At the heart of this site sat an arginine on a target strand, offering a binder a positive charge, a long side chain to lean on and an exposed backbone. The target was a thioredoxin family protein from Pseudoramibacter alactolyticus, and the starting design was a 69-residue helical minibinder. All structures and binding effects here came from computer prediction, with no laboratory testing.

Target: MGSLGRQLKRRQRQMGEKIDRPRPRLGTDRLVIKVVGERKDECREMVANARRAVAIAGLDAEVRCVAGRGQGAAHRIFQTPGMLIDGRRIVMGRTLSMDAMLKTLKALGYTDEK

Starting binder: MTETEEEREWRLFQRFLRIARRYLGRKYPDDPDALYAISFALFDEALAAGPETEEEVEAEFVRLLRRVA

Co-folded model of the target and the binder:
Amino acid sequence: MGSLGRQLKRRQRQMGEKIDRPRPRLGTDRLVIKVVGERKDECREMVANARRAVAIAGLDAEVRCVAGRGQGAAHRIFQTPGMLIDGRRIVMGRTLSMDAMLKTLKALGYTDEK
Amino acid sequence: MTETEEEREWRLFQRFLRIARRYLGRKYPDDPDALYAISFALFDEALAAGPETEEEVEAEFVRLLRRVA
């Protein structure tokens, strides 16, 4: 019984009836990309790829390495290395190439291309 | 008593990857990692929307795929 997800959905719908401006990401807050691993060296390639992808895309984002025992589980990344964009899980258990990252950013709407 | 919630989520995602190939395969023919990451991100969004059953998660996932494809 997946009651937690259902419960969150109901709460959001009930609270979202008022049209508030989105509290976030537009204009001022910098997007955070987290690369998560057990050790820092496990993250190194993905961090480099993410920084290159962000630069090519023209995206104003901070890329952080989050390394340490238990950091995967803390971020719901059950196989490291993993990556999250603003709390949304993007990959776990593999390193993405820069090119795959660019395509993913575009597909998910983080770039200026429509 | 056989599967953790994480193992069930992973098994469900493997099934959803086969669905995603139908929608995204022509757009990403040479980039299985991009297809994988886009699919996983949409899967995670579908779970967060709060469906109760695997069939409801799948319906939401397909809805998201159609917007991206």

That arginine was the target's R89. The binder's second helix lay across it and the adjoining I90, V91 and M92, and also touched a target helix bearing A100, K103, T104, A107 and L108. Each variant made two binder changes to the current lead, the best design so far, so neither change could be judged alone.

## Variant 1: D33V+V68I

Following D33V+V68I, the complex showed greatly impaired predicted binding. The binder's D33 had formed a salt bridge with the target's R94. Valine rested against the target's A100 instead, and the binder shifted. Position 68 only grazed the target's A107 either way, making the lost charge the likelier cause.

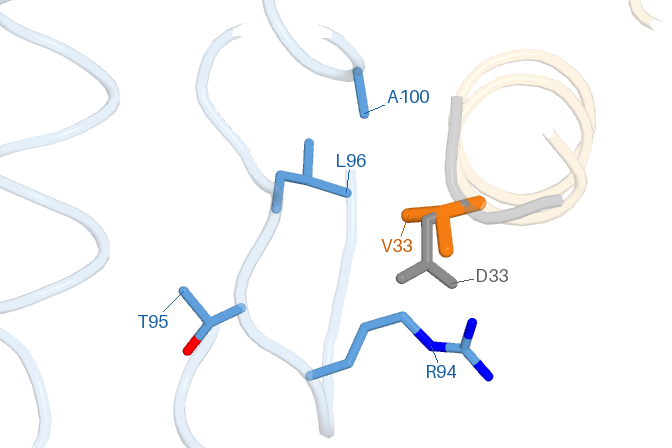
D33V near the target's R94, L96 and A100, with the old side chain gray, the new one orange and target residues blue. Only one of the repeated predictions is pictured each time, with dashes for its possible hydrogen bonds; the discussion ignores those that don't recur across predictions.

## Variant 2: D31I+F40Y

D31I+F40Y was a large predicted regression from the current lead. Isoleucine still touched the target's A100 and K103 but gave up the salt bridge to K103. Tyrosine lost phenylalanine's contact with the target's V91, perhaps because its hydroxyl suited that greasy patch poorly. The binder's D44 also lost its bridge to the target's R76.

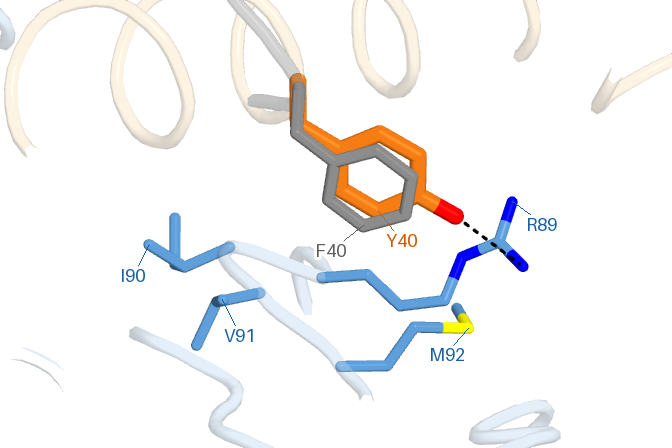
F40Y beside the target's R89, I90, V91 and M92.

## Variant 3: D31I+D44S

D31I+D44S shifted modelled binding very unfavorably. The binder's D44 had bridged the target's R76 and R89, and serine kept only the hydrogen bond to R89's backbone. With position 31 again unable to pair with K103, the binder moved, probably for want of charged anchors at both ends of the helix.

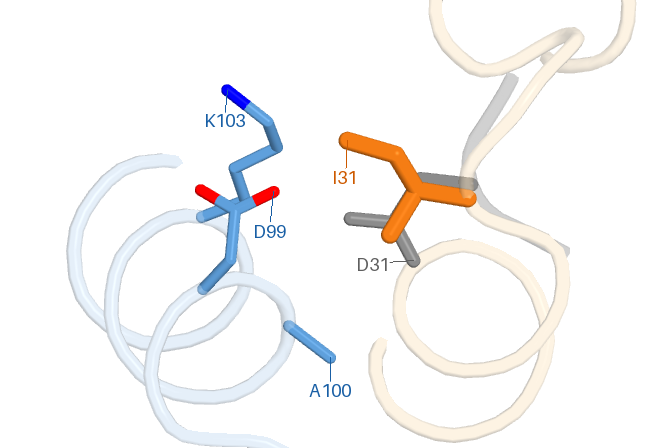
D31I beside the target's D99, A100 and K103.

## Variant 4: I38N+G50M

I38N+G50M made predicted binding much weaker, and the binder could no longer be placed reliably. Its I38 had nestled against the target's T104 and A107, a surface that plausibly disfavored polar asparagine. G50 had no stable target contact, though replacing a loop glycine can strain a fold.

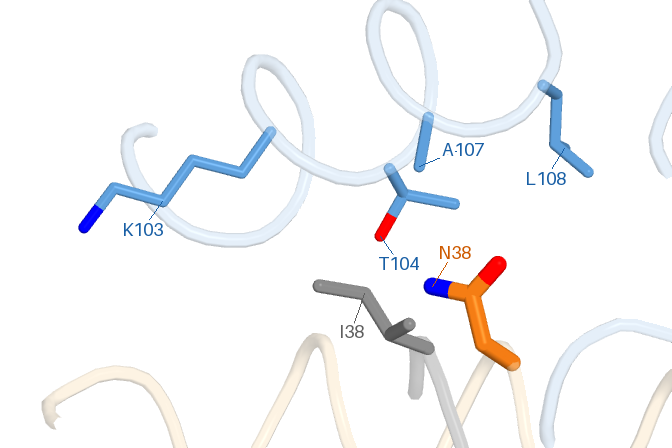
I38N near the target's K103, T104, A107 and L108.

## Variant 5: E6Q+A49S

With E6Q+A49S on the binder, computed binding went up, and this variant became the current lead. Glutamine lay against the target's F78 as glutamate had, and the binder's M1 joined it there. A neutral amide may have suited the aromatic ring better. Position 49 had no lasting target contact before or after.

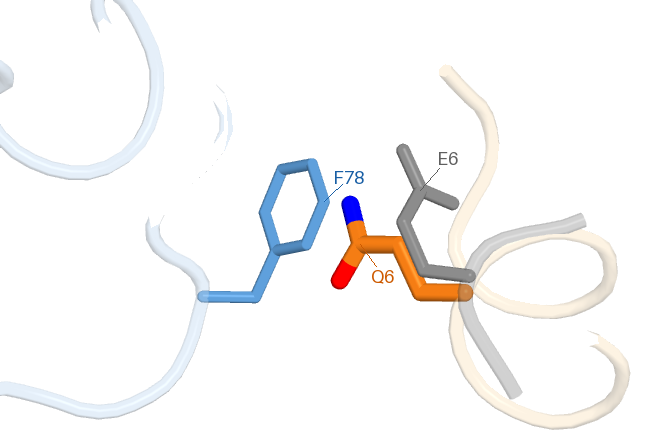
E6Q beside the target's F78, with the old binder laid onto the new pose.

## Variant 6: E9D+D33A

The model suggested that E9D+D33A left affinity lower than before. Aspartate, one carbon shorter than glutamate, lost the salt bridge to the target's R89, while alanine lost the one to R94. The binder's M1 also left the target's F78. A new bridge from the binder's E52 to the target's K9 apparently could not compensate.

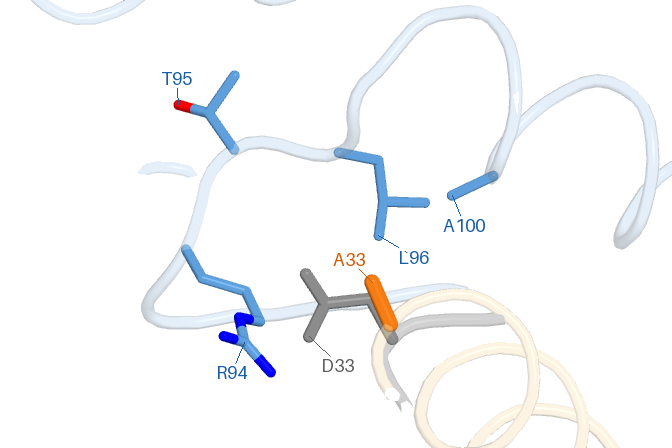
D33A near the target's R94, L96 and A100.

## Variant 7: A20G+Y36H

Following A20G+Y36H, predicted binding improved, and both changes were carried forward. Tyrosine had touched the target's V91 and R94 and hydrogen-bonded to M92's backbone, whereas histidine only brushed I90 and R94. Position 20 stayed clear of the target.

The smaller ring may have let the helix reseat. The binder's A41 traded packing against the target's I90 for a backbone-to-backbone hydrogen bond with R89. Its A37 moved from T104 to I90, its D33 reached L96, and its D31 left A100.

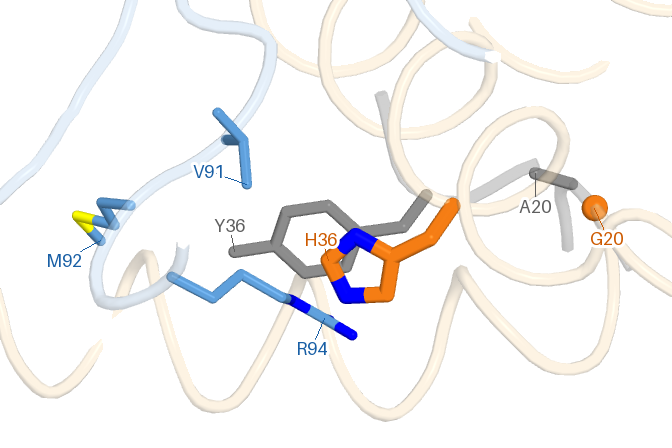
Y36H and A20G, with the target's V91, M92 and R94.

## Variant 8: L42A+L47K

L42A+L47K was a step back in predicted binding. The leucines had only skimmed the target's L108 and R89, respectively, and their replacements made no stable contact. The binder shifted and its A41 lost the backbone bond to R89, hinting that the leucines helped seat the helix.

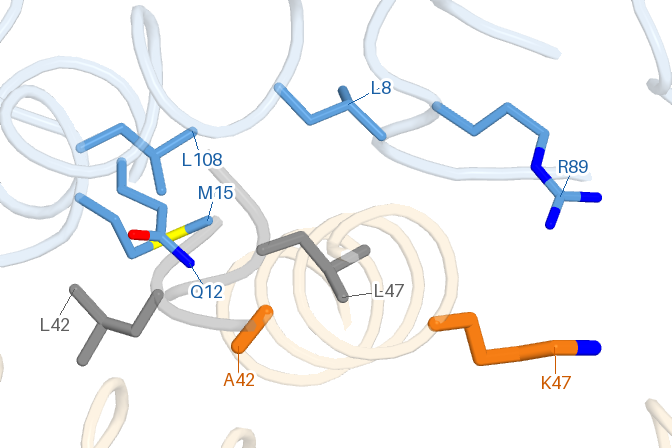
L42A and L47K, with target residues including R89 and L108.

## Variant 9: A34H+E52V

A34H+E52V moved modelled binding sharply in the wrong direction. Alanine had fitted against the target's A100 and K103. Histidine added packing and a backbone hydrogen bond at T104, but its bulk seemed to displace the binder, whose Y28 and D31 stopped resting on K103. Position 52 had no stable contact in either form.

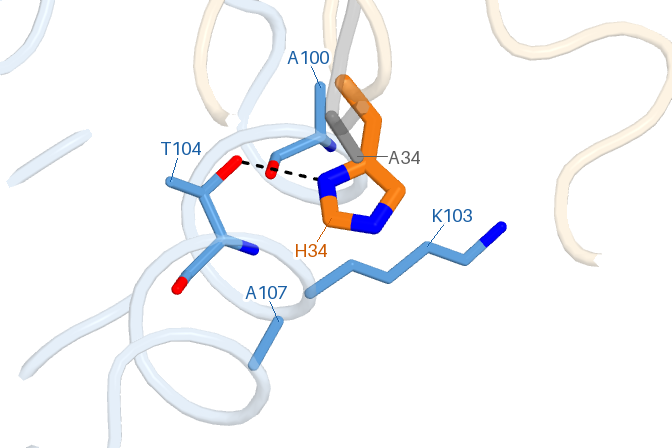
A34H beside the target's A100, K103, T104 and A107.

## Variant 10: D31S+P51A

D31S+P51A made predicted binding about the same, so the current lead stayed. Serine replaced the salt bridge to the target's K103 with a hydrogen bond, suggesting that a polar partner could suffice. Alanine 51 newly grazed the target's L8, and the shifted binder gained contacts near the target's N-terminus while losing some at L96 and R88.

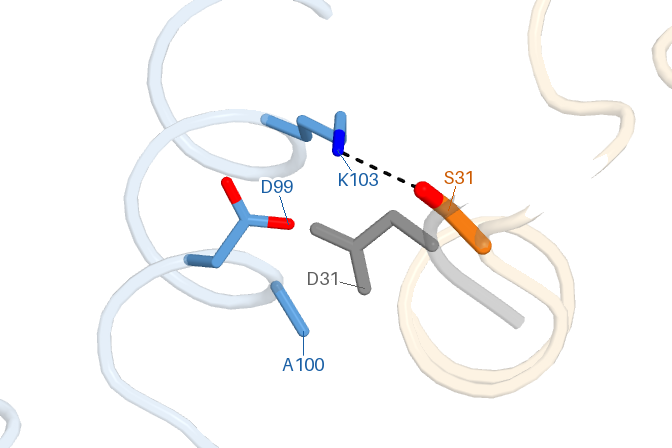
D31S beside the target's D99, A100 and K103.

## Variant 11: E45D+V68A

With E45D+V68A, computed binding went down. Aspartate kept glutamate's contact with the target's R88 and added a salt bridge, while alanine lost valine's light touch on A107. The binder shifted, and losing its A41 backbone bond and its A37 contact with the target's I90 may have outweighed the new bridge.

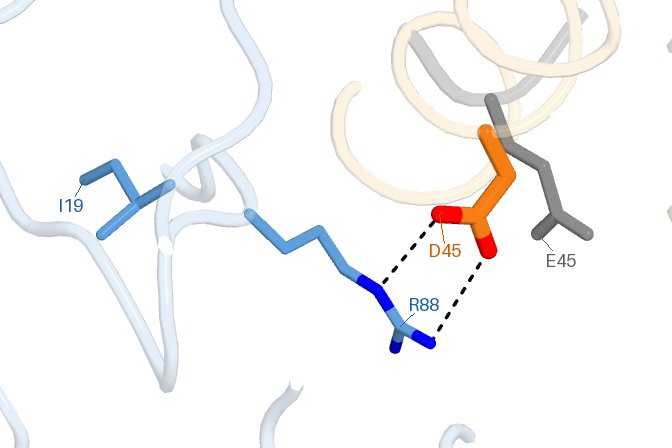
E45D near the target's I19 and R88.

## Variant 12: A37K+L47Y

The model suggested that A37K+L47Y left affinity far lower, with no dependable binding position. The binder's A37 had tucked against the target's I90 and L96, a hydrophobic spot probably too tight for a long, charged lysine. L47 had only brushed the target's R89.

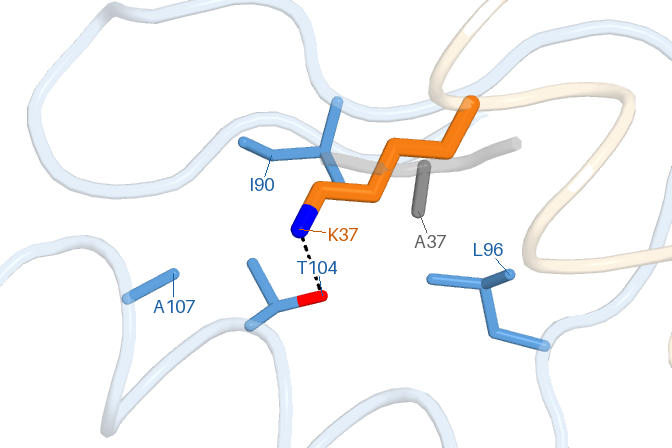
A37K near the target's I90, L96, T104 and A107.

## Variant 13: F40D+E52N

Following F40D+E52N, predicted binding was severely impaired, and no convincing complex emerged. The binder's F40 had covered the target's strand from R89 to M92, a largely nonpolar surface that a small, charged aspartate would be ill suited to fill. E52 had no regular target partner to lose.

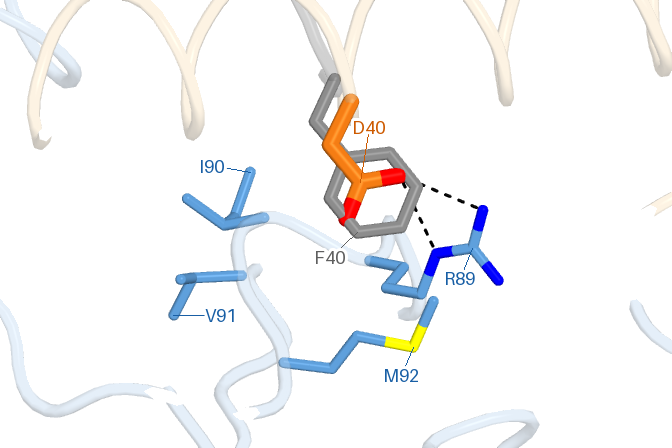
F40D near the target's R89, I90, V91 and M92.

## Variant 14: F40I+E45Y

F40I+E45Y fell far behind the current lead in the prediction. Isoleucine touched the same strand residues as phenylalanine, and tyrosine added the target's M15 to the existing R88 contact. Yet the binder shifted and its A41 backbone bond broke. Perhaps a branched side chain could not seat the helix as a flat ring did.

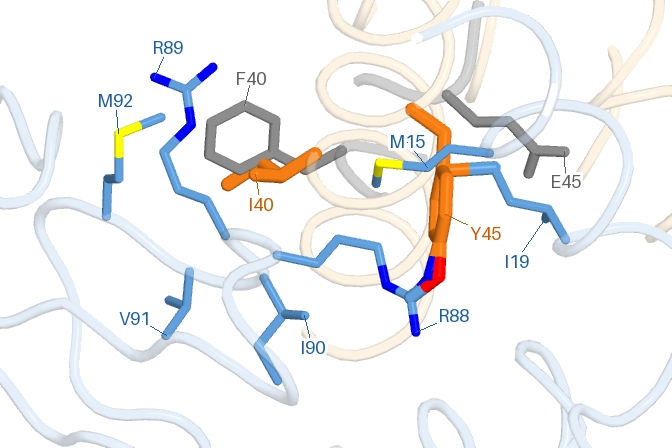
F40I and E45Y, with the target's M15, I19 and R88 through M92.

## Variant 15: I38H+D44S

I38H+D44S shifted predicted binding strongly downward. Histidine kept isoleucine's contact with the target's A107 but lost T104. Serine gave up the bridges to R76 and R89, along with the hydrogen bond to R89's backbone. The binder moved, plausibly loosened at both a hydrophobic and a charged anchor.

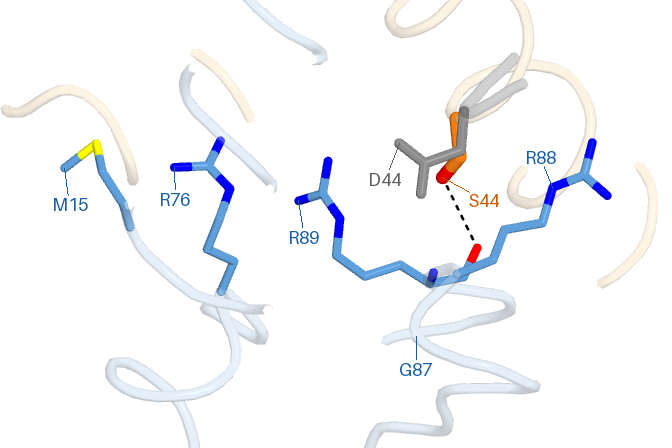
D44S near the target's R76, R88 and R89.

## Variant 16: A37I+A48L

A37I+A48L made modelled binding much weaker, leaving the binder's placement uncertain. Isoleucine matched the greasy character of the target's I90 and L96, so, taken with the lysine result, size looked like the obstacle at position 37. A48 had made no stable target contact, but an effect of leucine there could not be excluded.

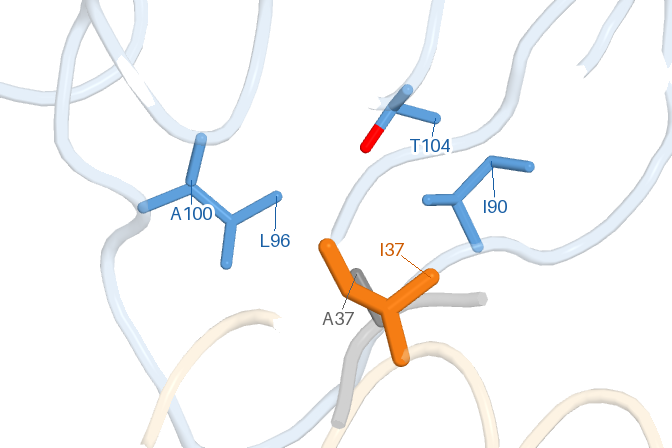
A37I near the target's I90, L96, A100 and T104.

## Variant 17: F40V+D44M

With F40V+D44M, computed binding dropped steeply. Valine reached only the target's I90, leaving most of phenylalanine's patch behind. Methionine still leaned on R89 but could supply neither aspartate's salt bridges nor its hydrogen bond. The shifted binder's W10 found the target's F78 and Q79, apparently too little in exchange.

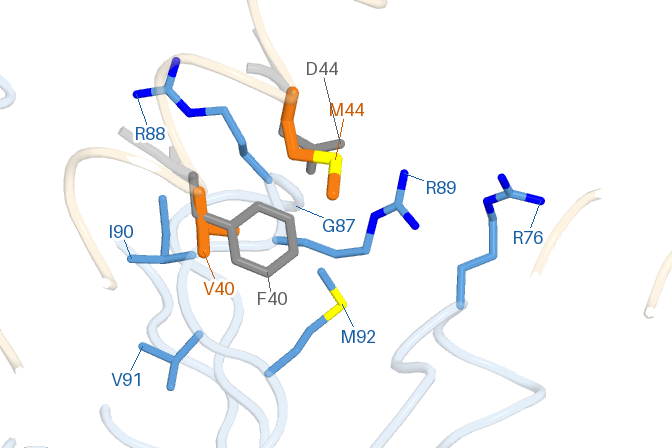
F40V and D44M, with the target's R76 and G87 through M92.

## What this target wants

The best design was variant 7, which carried E6Q+A20G+Y36H+A49S. It was predicted to bind better than the start, with a confidently modelled interface.

Final binder: MTETEQEREWRLFQRFLRIGRRYLGRKYPDDPDALHAISFALFDEALASGPETEEEVEAEFVRLLRRVA

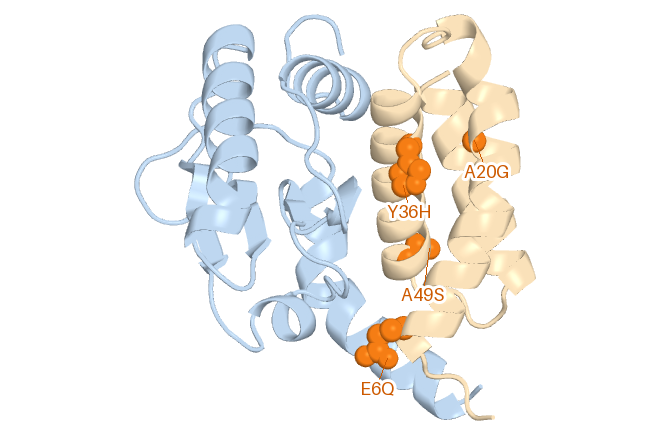
The final complex, with the target pale blue, the binder pale orange and side chains that differ from the start as orange spheres.

Though paired changes left individual effects uncertain, the predictions favored a helix seated closely on the target's strand. On the binder, that meant phenylalanine at 40 over R89 to M92, alanines at 34 and 37, hydrophobic I38 against T104 and A107, and A41's backbone bonded to R89.

Around that core, they favored acidic binder residues facing the target's arginines: D44 for R76 and R89, E9 for R89, and D33 for R94. Position 31 took aspartate or serine opposite K103. Glutamine at 6 and histidine at 36 each arrived in a predicted improvement, sharing the credit with a second change.

The predictions argued against bulk at 34 or 37, polar residues at 38, any tested substitute for F40, and stripping the charge from 33 or 44. Extra contacts tended not to pay when they came with an unseated helix.